Engineer: The target is the TrmH family tRNA/rRNA methyltransferase from Candidatus Ornithobacterium hominis, and the binder is an antibody Fv.

Target sequence: MIRFSQIYTKIEEMLHQLNHEEIRIKEKEFEIILVLCNIEKTQNVGMILRSAVISGVAEVYTMGESNYPTHKLKKISRNAENFLSLKKNSIESLEENFPREKFTWAALEYTDESSAIENFKALKNILLFVGNEKRGIPEEILNKTDVHLHLEMYGNISSYNVAVATSIALYQLRL

Starting VH and VL, each numbered sequentially along its own chain: VH: QVQLKQSGPGLVQPGGSLSITCTVSGFKHNKFHAHWVRQSPGKGLEWLGVIRHNGNTDYNTPFTSRLSINKDNSKSQVFFKMNSLQSNDTAIYYCARARSLSHRYLTYWGQGTLVTVSA VL: DIQMTQSPVILSVSPGERVSFSCRASQSVSDDLHWYQQRTNGSPRLLIKYATELHSGIPSRFSGSGSGTDFTLSINSVESEDIADYYCQQTDELPSTFGAGTKLELK

Backbone model:
């Protein structure tokens, strides 16, 4: 015997699924792996994780000495870490596991060599590096990347917040 | 190839003005922060100021009243002007920049401009 | 302003010797400390950034250490091309400031 509340739950699930055709979930044409270089604020990492889950990022790695308290990270990311775990990694391990034949190594950084991200066309899977809130991406990592990508700045503010920049970049890469 | 090229040396009389043009080439785009640093026998290396990619400036306090840094993004040029020079302003003047807008260290330096303030 | 004190003023060495350059800040600059080399008639050349990070293209005989207020640049085997002046710079706060430099010369 089906209870009235169970009927309402099923109807809500059906309505959610009927809206599926109006809200298309795009299939991924390539994978994105995200690497967080020395991000200091747990708030920024949590916001990035949430955006990474929504954008279909396959894995998220961290580099550097920072640690992120699990309870704070869960709160900020709205439990997005249940879908993507943070794993520490080294540049040597990244080179071994993400070879340039299969991955474009991309840096999200406004550099002398960077191009606007909207002009970038992904031909392979992407290993995307994002940098410290104040110092950006270490130059040694920049030297190992294939492309540098930036977000254009039209206003009078000097830079994007790293979590905001990452979210915009992930959205742009999926278009 | 990345280059910062500065306009040539100057001889300035006391009370006069100094103007140096720094031309940046070999970069994909013209958005960068440009720093000015001078080197003198009395004070060594001394940071004078910065003009940021958006045109905002910060000057070292002693120079605030007599220093003006401007930028022409379309020509990738930075213009340094300093007024009311005195003998202790005799120095080599450098323009410099980082590789990234986020980096704080100076990766690329101009060749320097020797400025002599004669008595 | 943050004062940067370098010592000694002059280092006189023979080729192949290990040398160390000292830089002290008047207050903590964390690791926002960079090292430059300047050869005669040359512009400053970036060697070490953020206290310990070797800049691309700089020989591995150069290394940096320290944090906070006390920093060291080392050359583990001096070569004749290393004859130059060496400067530290803090970029923790504006105005950025440099040390007075240490001259490296051959005996």
């Amino acid at each position: 015997m089906i209870r009235f509340s169970q009927i309402y739950t099923k109807i809500e699930e059906m309505l959610h699924q009927l809206n599926h055709e109006e809200i298309r979930i795009k299939e991924k044409e390539f994978e994105i792996i995200l690497v967080l270089c020395n991000i200091e604020k747990t708030q920024n990492v949590g916001m990035i994780l949430r955006s990474a889950v929504i954008s279909g990022v396959a894995e998220v790695y961290t580099m550097g000495e920072s640690n992120y308290p699990t309870h704070k990270l869960k709160k900020i990311s709205r439990n997005a870490e249940n879908f993507l775990s943070l794993k520490k990694n080294s540049i040597e391990s990244l080179e071994e596991n993400f070879p340039r034949e299969k991955f474009t190594w991309a840096a999200l950084e406004y550099t002398d060599e960077s191009s606007a991200i909207e002009n970038f066309k992904a031909l392979k899977n992407i290993l995307l590096f994002v940098g410290n809130e104040k110092r950006g991406i270490p130059e040694e990592i920049l030297n190992k990347t294939d492309v540098h990508l930036h977000l254009e700045m039209y206003g009078n503010i000097s830079s994007y917040n790293v979590a905001v920049a990452t979210s915009i970049a992930l959205y742009q890469l999926r278009l | 190839q990345v280059q910062l090229k500065q306009s040539g040396p100057g001889l300035v009389q006391p009370g006069g003005s100094l103007s140096i043009t720094c031309t940046v080439s070999g970069f994909k785009h013209n958005k960068f922060h440009a720093h000015w640093v001078r080197q003198s026998p009395g004070k060594g290396l001394e940071w004078l100021g910065v003009i940021r990619h958006n045109g905002n400036t910060d000057y070292n306090t002693p120079f605030t009243s007599r220093l003006s840094i401007n930028k022409d993004n379309s020509k990738s040029q930075v213009f340094f002007k300093m007024n009311s020079l005195q003998s202790n302003d005799t120095a080599i003047y450098y323009c410099a920049r980082a590789r990234s807008l986020s980096h704080r260290y100076l990766t690329y330096w101009g060749q320097g401009t020797l400025v002599t303030v004669s008595a | 302003d943050i004062q940067m004190t370098q010592s000694p003023v002059i280092l006189s060495v023979s080729p192949g010797e290990r040398v160390s350059f000292s830089c002290r800040a008047s207050q903590s600059v964390s690791d926002d400390l960079h090292w430059y080399q300047q050869r005669t008639n040359g512009s400053p050349r970036l060697l070490i950034k953020y206290a310990t990070e070797l800049h691309s293209g700089i020989p591995s005989r150069f290394s940096g250490s320290g944090s906070g207020t006390d920093f060291t640049l080392s050359i583990n085997s001096v070569e004749s091309e290393d004859i130059a002046d060496y400067y530290c710079q803090q970029t923790d706060e504006l105005p950025s400031t440099f040390g007075a430099g240490t001259k490296l010369e051959l005996k």

Every structure and every effect on binding discussed here is computed, taken from how a structure prediction model scores the interface, and none of it is measured.

The first candidate puts glycine in place of VL Ser56, in CDR-L2. What does the serine do beforehand?

Analyst: Very little: it just grazes Asn143 of the target. The candidate scores level with the starting design, which remains the incumbent. Glycine keeps the same marginal contact, so the serine's hydroxyl probably contributes little here.

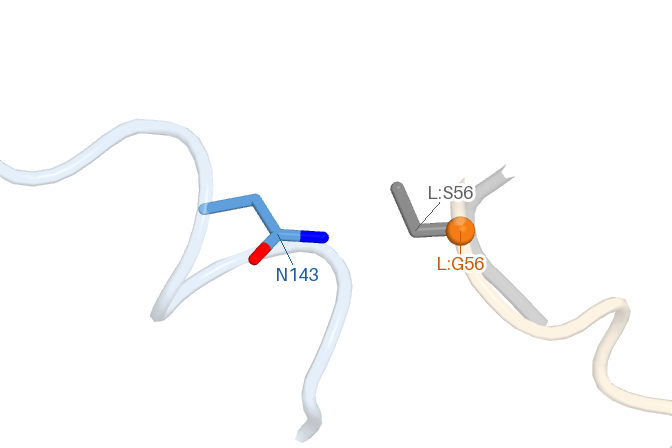
Glycine (orange) in place of VL Ser56 (gray), with target residue Asn143 in blue. The close-ups each come from a single predicted structure, whose polar contacts are dashed; some don't hold up in repeat predictions, and the text doesn't count them.

Engineer: Next is asparagine in place of VH His29, in CDR-H1. What does that histidine hold?

Analyst: It packs against target Tyr110 and hydrogen-bonds to the backbone of Thr111 and to Ser114. With the substitution, the candidate scores above the incumbent and replaces it, so Asn29 is carried forward. Asparagine keeps all of those contacts and adds a hydrogen bond to the backbone of Ser114. A compact, polar amide probably suits this hydrogen-bonding stretch of the target better than the larger imidazole ring.

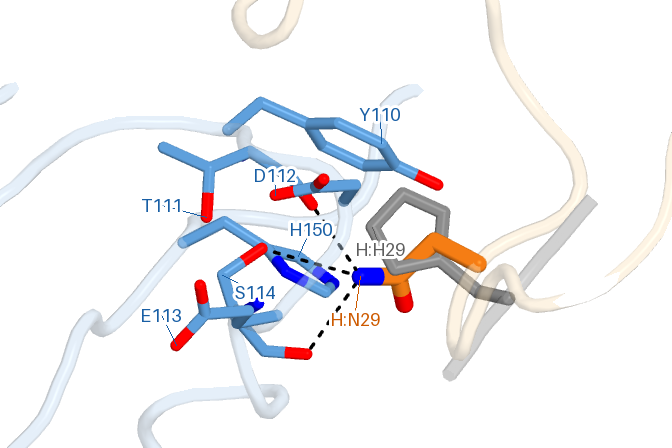
Asparagine in place of VH His29, with target residues Tyr110, Thr111, Asp112, Glu113, Ser114 and His150.

Engineer: One position earlier in CDR-H1, arginine goes in place of VH Lys28. Both are positively charged, so does the swap matter?

Analyst: In the incumbent, Lys28 pairs backbone to backbone with target Asp112, lies against Glu113 and hydrogen-bonds to Ser115. Predicted binding is essentially unchanged, and lysine stays. Arginine reproduces every one of these contacts, as might be expected when one long, positive side chain replaces another beside acidic residues.

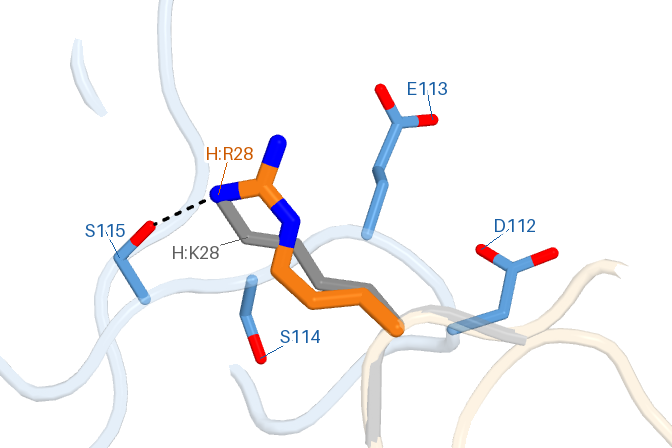
Arginine in place of VH Lys28, with target residues Asp112, Glu113, Ser114 and Ser115.

Engineer: The next candidate moves to CDR-H3, with serine in place of VH Leu101.

Analyst: Leu101 packs on target Tyr110 and also pairs with it backbone to backbone. The serine candidate scores below the incumbent and is dropped. The backbone pairing survives, and serine's side chain adds a hydrogen bond to the Tyr110 backbone, but the packing is gone. Nearby, Lys28 loses Ser115, Asn29 loses the Ser114 backbone and Lys31 loses the Met153 backbone. The likely reason is that a small polar side chain can't replace leucine's nonpolar bulk against the tyrosine.

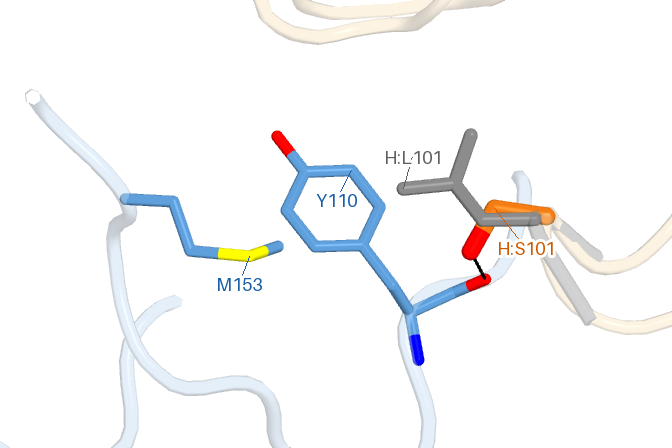
Serine in place of VH Leu101, with target residues Tyr110 and Met153.

Engineer: Staying in CDR-H3, what about phenylalanine in place of VH His103? The histidine hydrogen-bonds to the backbone of target Ile137, and phenylalanine's side chain can't do that.

Analyst: That bond does disappear, yet predicted binding is stronger, and Phe103 joins Asn29 in the new incumbent. The ring now packs on target Glu139 and Leu142. Greasy contact with Leu142 probably more than repays the lost hydrogen bond. One blemish is that VL Glu53 again sits near target Glu140, negative beside negative.

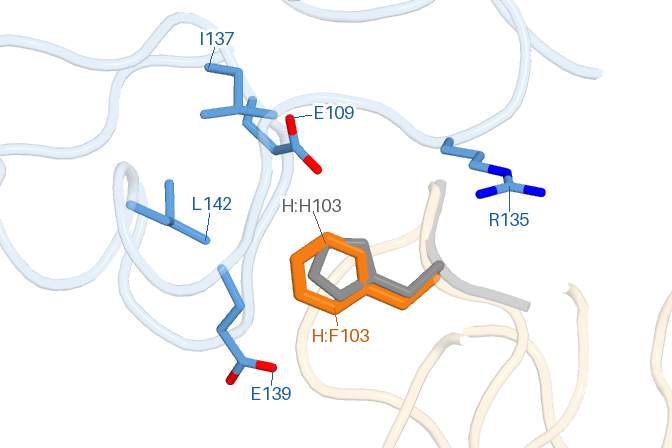
Phenylalanine in place of VH His103, with target residues Glu109, Arg135, Ile137, Glu139 and Leu142.

Engineer: Now methionine in place of VH Lys31, in CDR-H1. That removes a charge, so what is at stake?

Analyst: Lys31 packs on target Tyr110, forms a salt bridge with Glu152 and hydrogen-bonds to the Met153 backbone. Even so, the candidate scores about the same as the incumbent, and the lysine is retained. Methionine keeps only the Tyr110 packing. VH Ser102 gains contacts with Glu109 and Arg135, which may offset part of the loss. The salt bridge seems less decisive than it looks.

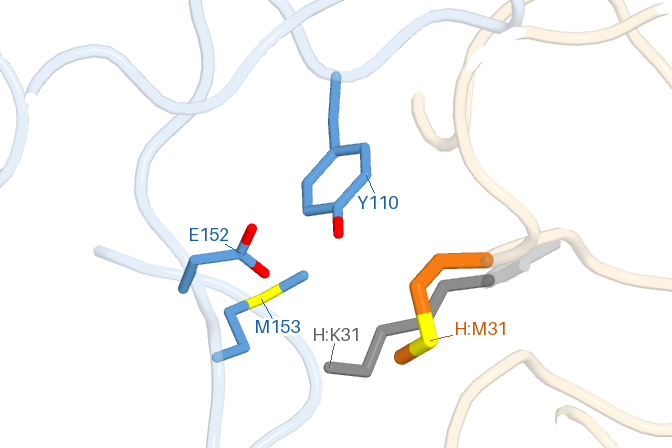
Methionine in place of VH Lys31, with target residues Tyr110, Glu152 and Met153.

Engineer: Back in CDR-H3, glycine goes in place of VH Ser100. What does the serine contribute?

Analyst: It packs on target Glu109, hydrogen-bonds to it, and makes another hydrogen bond to the backbone of Tyr110. Without that side chain, predicted binding is far weaker, and the incumbent stands. Glycine's own backbone picks up a hydrogen bond to Asp112, but neighboring Arg99 loses its backbone pairing with Asp112, its salt bridge with Glu113 and its hydrogen bond to Asn143. Glycine lacks the hydroxyl and is more flexible, which may loosen the loop as well as remove the direct contacts.

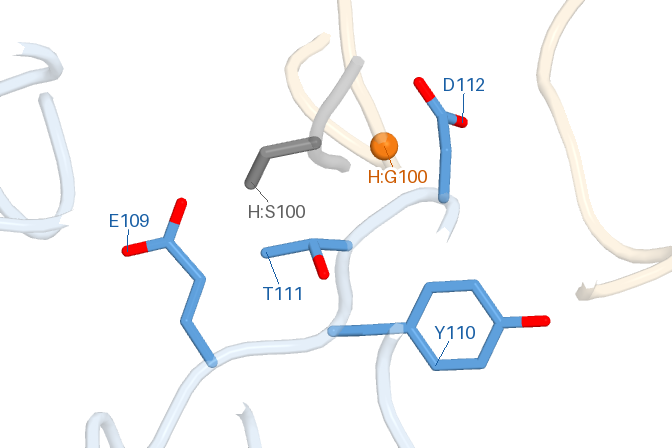
Glycine in place of VH Ser100, with target residues Glu109, Tyr110, Thr111 and Asp112.

Engineer: The next candidate carries two VL substitutions: glutamate in place of Asp32 in CDR-L1, and glutamine in place of Glu53 in CDR-L2.

Analyst: Asp32 forms a salt bridge with target Arg135, while Glu53 is the residue lying near the like-charged Glu140. Together, the changes score above the incumbent, and both are carried forward. Glu32 preserves the salt bridge, and Gln53 only brushes Glu140. Relief of the negative-negative repulsion is a plausible reason, but the two were never separated, so neither can claim the gain.

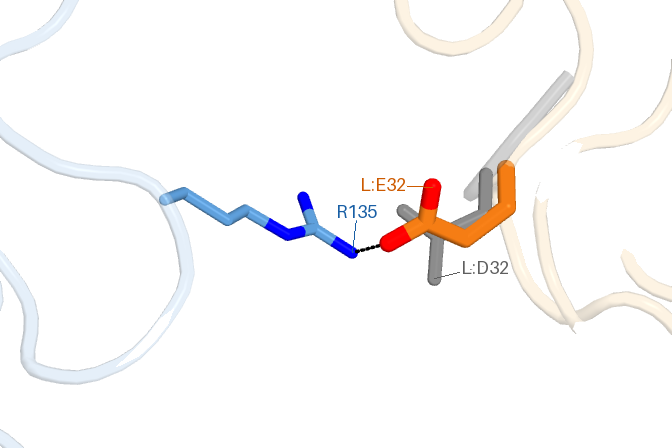
Glutamate in place of VL Asp32, with target residue Arg135.

Engineer: Another pair, this time in VH: tyrosine in place of Lys28 and histidine in place of Arg99.

Analyst: Lys28 has the contacts with Asp112, Glu113 and Ser115 described earlier. Arg99 is busier: it forms salt bridges with target Asp112, Glu113 and Glu139, hydrogen-bonds to Asn143 and pairs with the Asp112 backbone. The candidate scores far below the incumbent and goes no further. The model finds no placement it can trust, so there are no new contacts to interpret. Removing lysine and arginine together strips positive charge from an acidic patch, a likely cause, though the pairing hides each one's share.

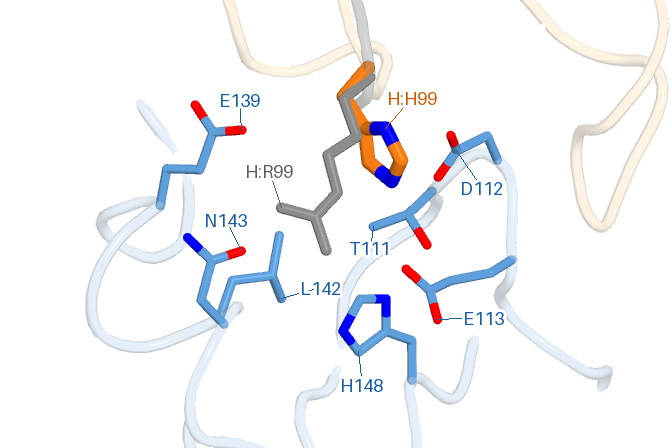
Histidine in place of VH Arg99, laid onto the earlier design's pose, with target residues Thr111, Asp112, Glu113, Glu139, Leu142, Asn143 and His148.

Engineer: If glycine is too little at VH Ser100, what about arginine there? It could meet Glu109 with a positive charge.

Analyst: The incumbent's serine still packs on and hydrogen-bonds to Glu109, and reaches the Tyr110 backbone. With arginine, predicted binding is again far weaker, and serine remains. The modelled complex has no dependable arrangement, so any charge attraction can't be confirmed. Arginine is much larger than serine, and crowding is the simplest inference.

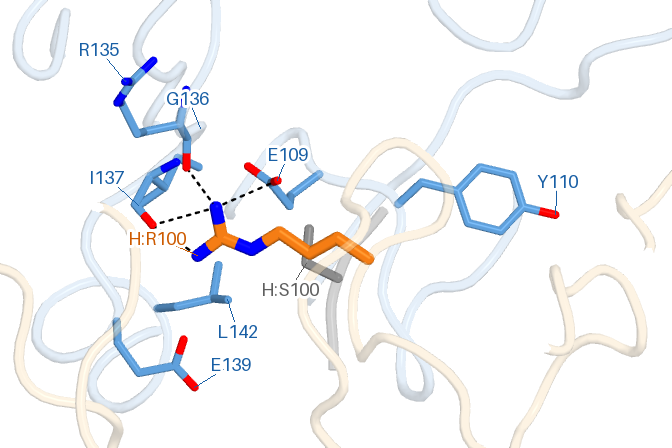
Arginine in place of VH Ser100, with target residues Glu109, Tyr110, Arg135, Gly136, Ile137, Glu139 and Leu142.

Engineer: Next, proline in place of VH Leu101, the residue that packs on Tyr110 and pairs with its backbone.

Analyst: This candidate scores far below the incumbent and is set aside. Proline still packs on Tyr110, but the backbone pairing vanishes. Lys31 and His53 lose their packing on Met153, and Tyr108 loses its hydrogen bond to Asp112, while Ser102 gains one to Glu109. Proline's rigid backbone has less capacity for hydrogen bonding, which probably explains the lost pairing.

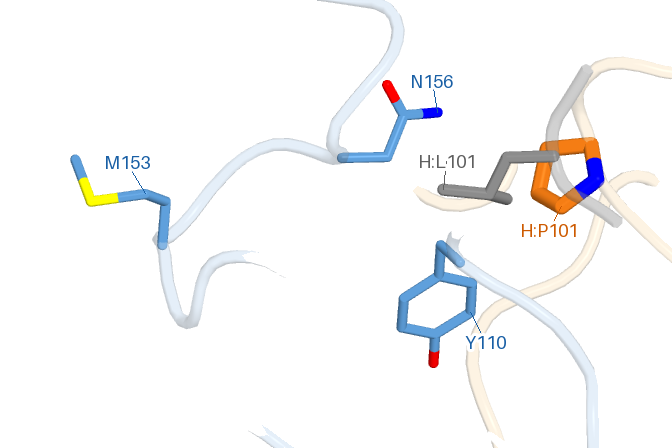
Proline in place of VH Leu101, with target residues Tyr110, Met153 and Asn156.

Engineer: A candidate now changes both chains: leucine in place of VH Asn29, and asparagine in place of VL Gln53.

Analyst: Asn29 packs on Tyr110 and hydrogen-bonds to Ser114 and to the backbones of Thr111 and Ser114; Gln53 only skims Glu140. Predicted binding is far weaker, and neither substitution is kept. No reliable placement emerges. Leucine's side chain can't form hydrogen bonds, so position 29 is the likelier culprit, but the double change leaves that unproven.

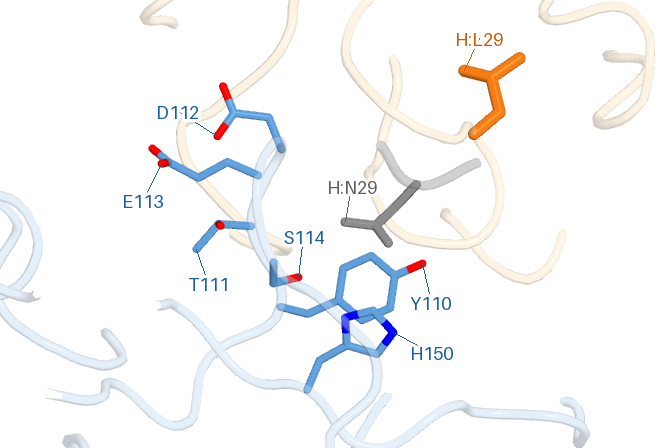
Leucine in place of VH Asn29, laid onto the earlier design's pose, with target residues Tyr110, Thr111, Asp112, Glu113, Ser114 and His150.

Engineer: In CDR-L2, tyrosine goes in place of VL Leu54. Could a larger aromatic find something to hold?

Analyst: Leu54 has only a marginal contact with target Glu140. The candidate scores on a par with the incumbent, which is unchanged. Tyrosine makes no lasting contact with the target, so its extra size and ring probably have nothing to work on.

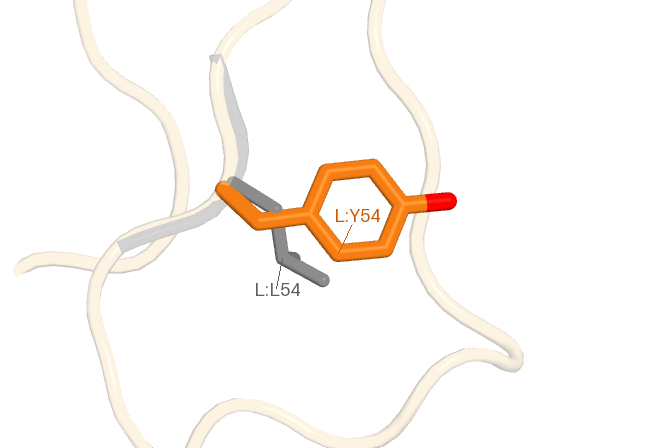
Tyrosine in place of VL Leu54, where no target residue is close enough to be drawn.

Engineer: Another two-chain candidate: glutamate in place of VH Lys31 and aspartate in place of VL Tyr50.

Analyst: Lys31 now packs on Met153 as well as Tyr110, alongside its salt bridge with Glu152 and its bond to the Met153 backbone. Tyr50 packs on Arg135. The pair scores far below the incumbent and is rejected. Glu31 and Asp50 keep only faint contact with Tyr110 and Arg135, and Arg99 loses its salt bridge with Asp112, despite new contacts from Asn29 and Phe32. Placing a negative charge near Glu152 is probably unfavorable, but the result belongs to both substitutions.

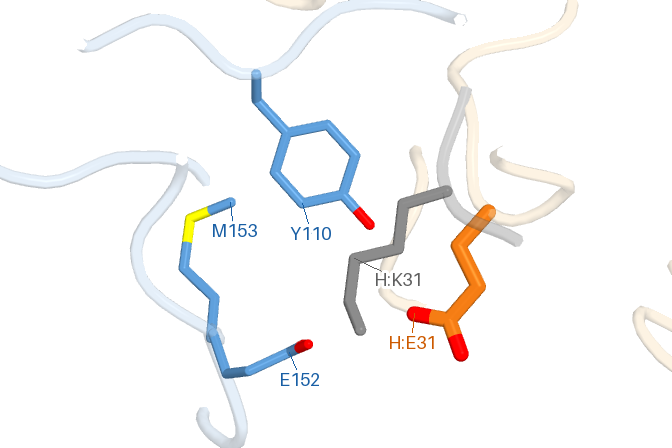
Glutamate in place of VH Lys31, with target residues Tyr110, Glu152 and Met153.

Engineer: Valine in place of VH Leu101 is milder than serine or proline. Does staying nonpolar suffice?

Analyst: Leucine's packing and backbone pairing with Tyr110 are both retained by valine, yet predicted binding is far weaker, and leucine stays. Lys28, Asn29 and Lys31 lose the same hydrogen bonds as with serine. Valine is shorter and may fill the space less well, but the direct contacts don't explain so large a drop.

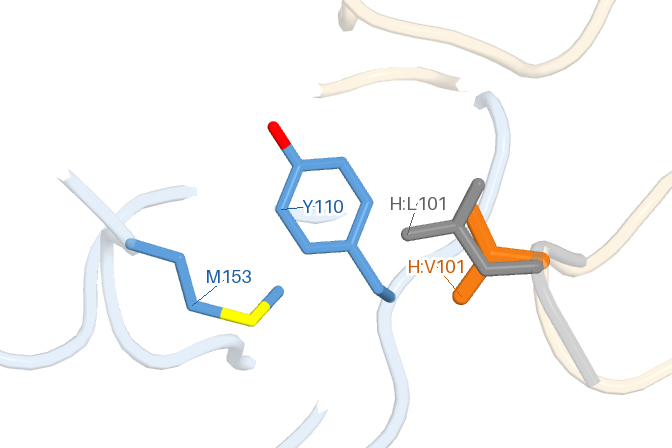
Valine in place of VH Leu101, with target residues Tyr110 and Met153.

Engineer: And histidine in place of VL Leu54, the residue at the edge near Glu140?

Analyst: There is no real change in score, so leucine remains. Histidine has the same marginal contact with Glu140, consistent with a position that contributes little.

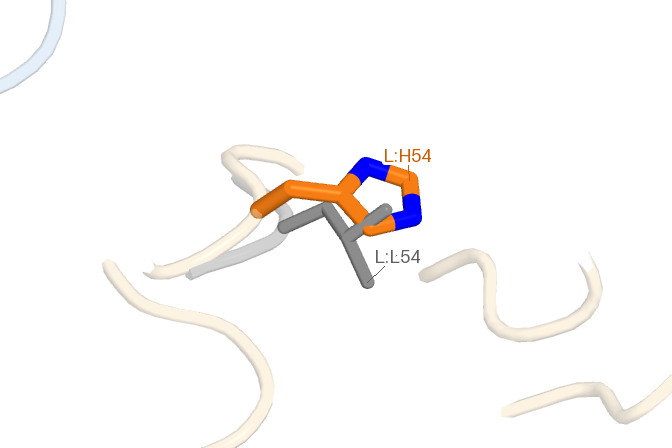
Histidine in place of VL Leu54, where no target residue is close enough to be drawn.

Engineer: Which design stands at the end?

Analyst: The incumbent with VH Asn29 and Phe103 and VL Glu32 and Gln53. It scores far above the starting design, and its modelled interface is confident.

Final VH and VL: VH: QVQLKQSGPGLVQPGGSLSITCTVSGFKNNKFHAHWVRQSPGKGLEWLGVIRHNGNTDYNTPFTSRLSINKDNSKSQVFFKMNSLQSNDTAIYYCARARSLSFRYLTYWGQGTLVTVSA VL: DIQMTQSPVILSVSPGERVSFSCRASQSVSDELHWYQQRTNGSPRLLIKYATQLHSGIPSRFSGSGSGTDFTLSINSVESEDIADYYCQQTDELPSTFGAGTKLELK

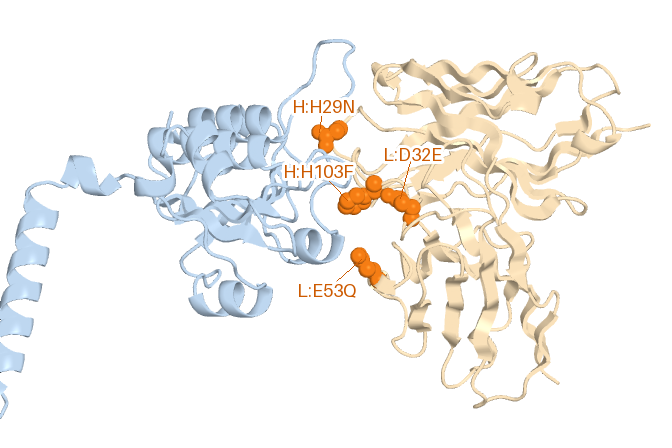
The whole final complex, with the target pale blue, the binder pale orange and the side chains that differ from the start as orange spheres.

Engineer: So what does this target want from a binder?

Analyst: The predictions favor a CDR-H3 that keeps a small hydroxyl at VH Ser100, since both glycine and arginine score far lower, and leucine at 101, where serine, proline and valine all fall short. At 103, an aromatic, nonpolar ring against Leu142 is preferred to histidine. Arg99 suits the acidic cluster of Asp112, Glu113 and Glu139, though its loss was tested only alongside that of Lys28.

In CDR-H1, a compact polar side chain at 29 is favored; leucine looks poor there, with the doubt of a paired change. Position 28 accepts either lysine or arginine. Position 31 tolerates methionine, but glutamate is best avoided, again on paired evidence.

On VL, an acidic residue at 32 answers Arg135, and a neutral one at 53 avoids facing Glu140 with like charge, though their benefit was seen only jointly. VL 54 and 56 are permissive and offer little to gain. Other modelled contacts, such as those of VH His53 and Tyr108, were never varied, so their importance remains open.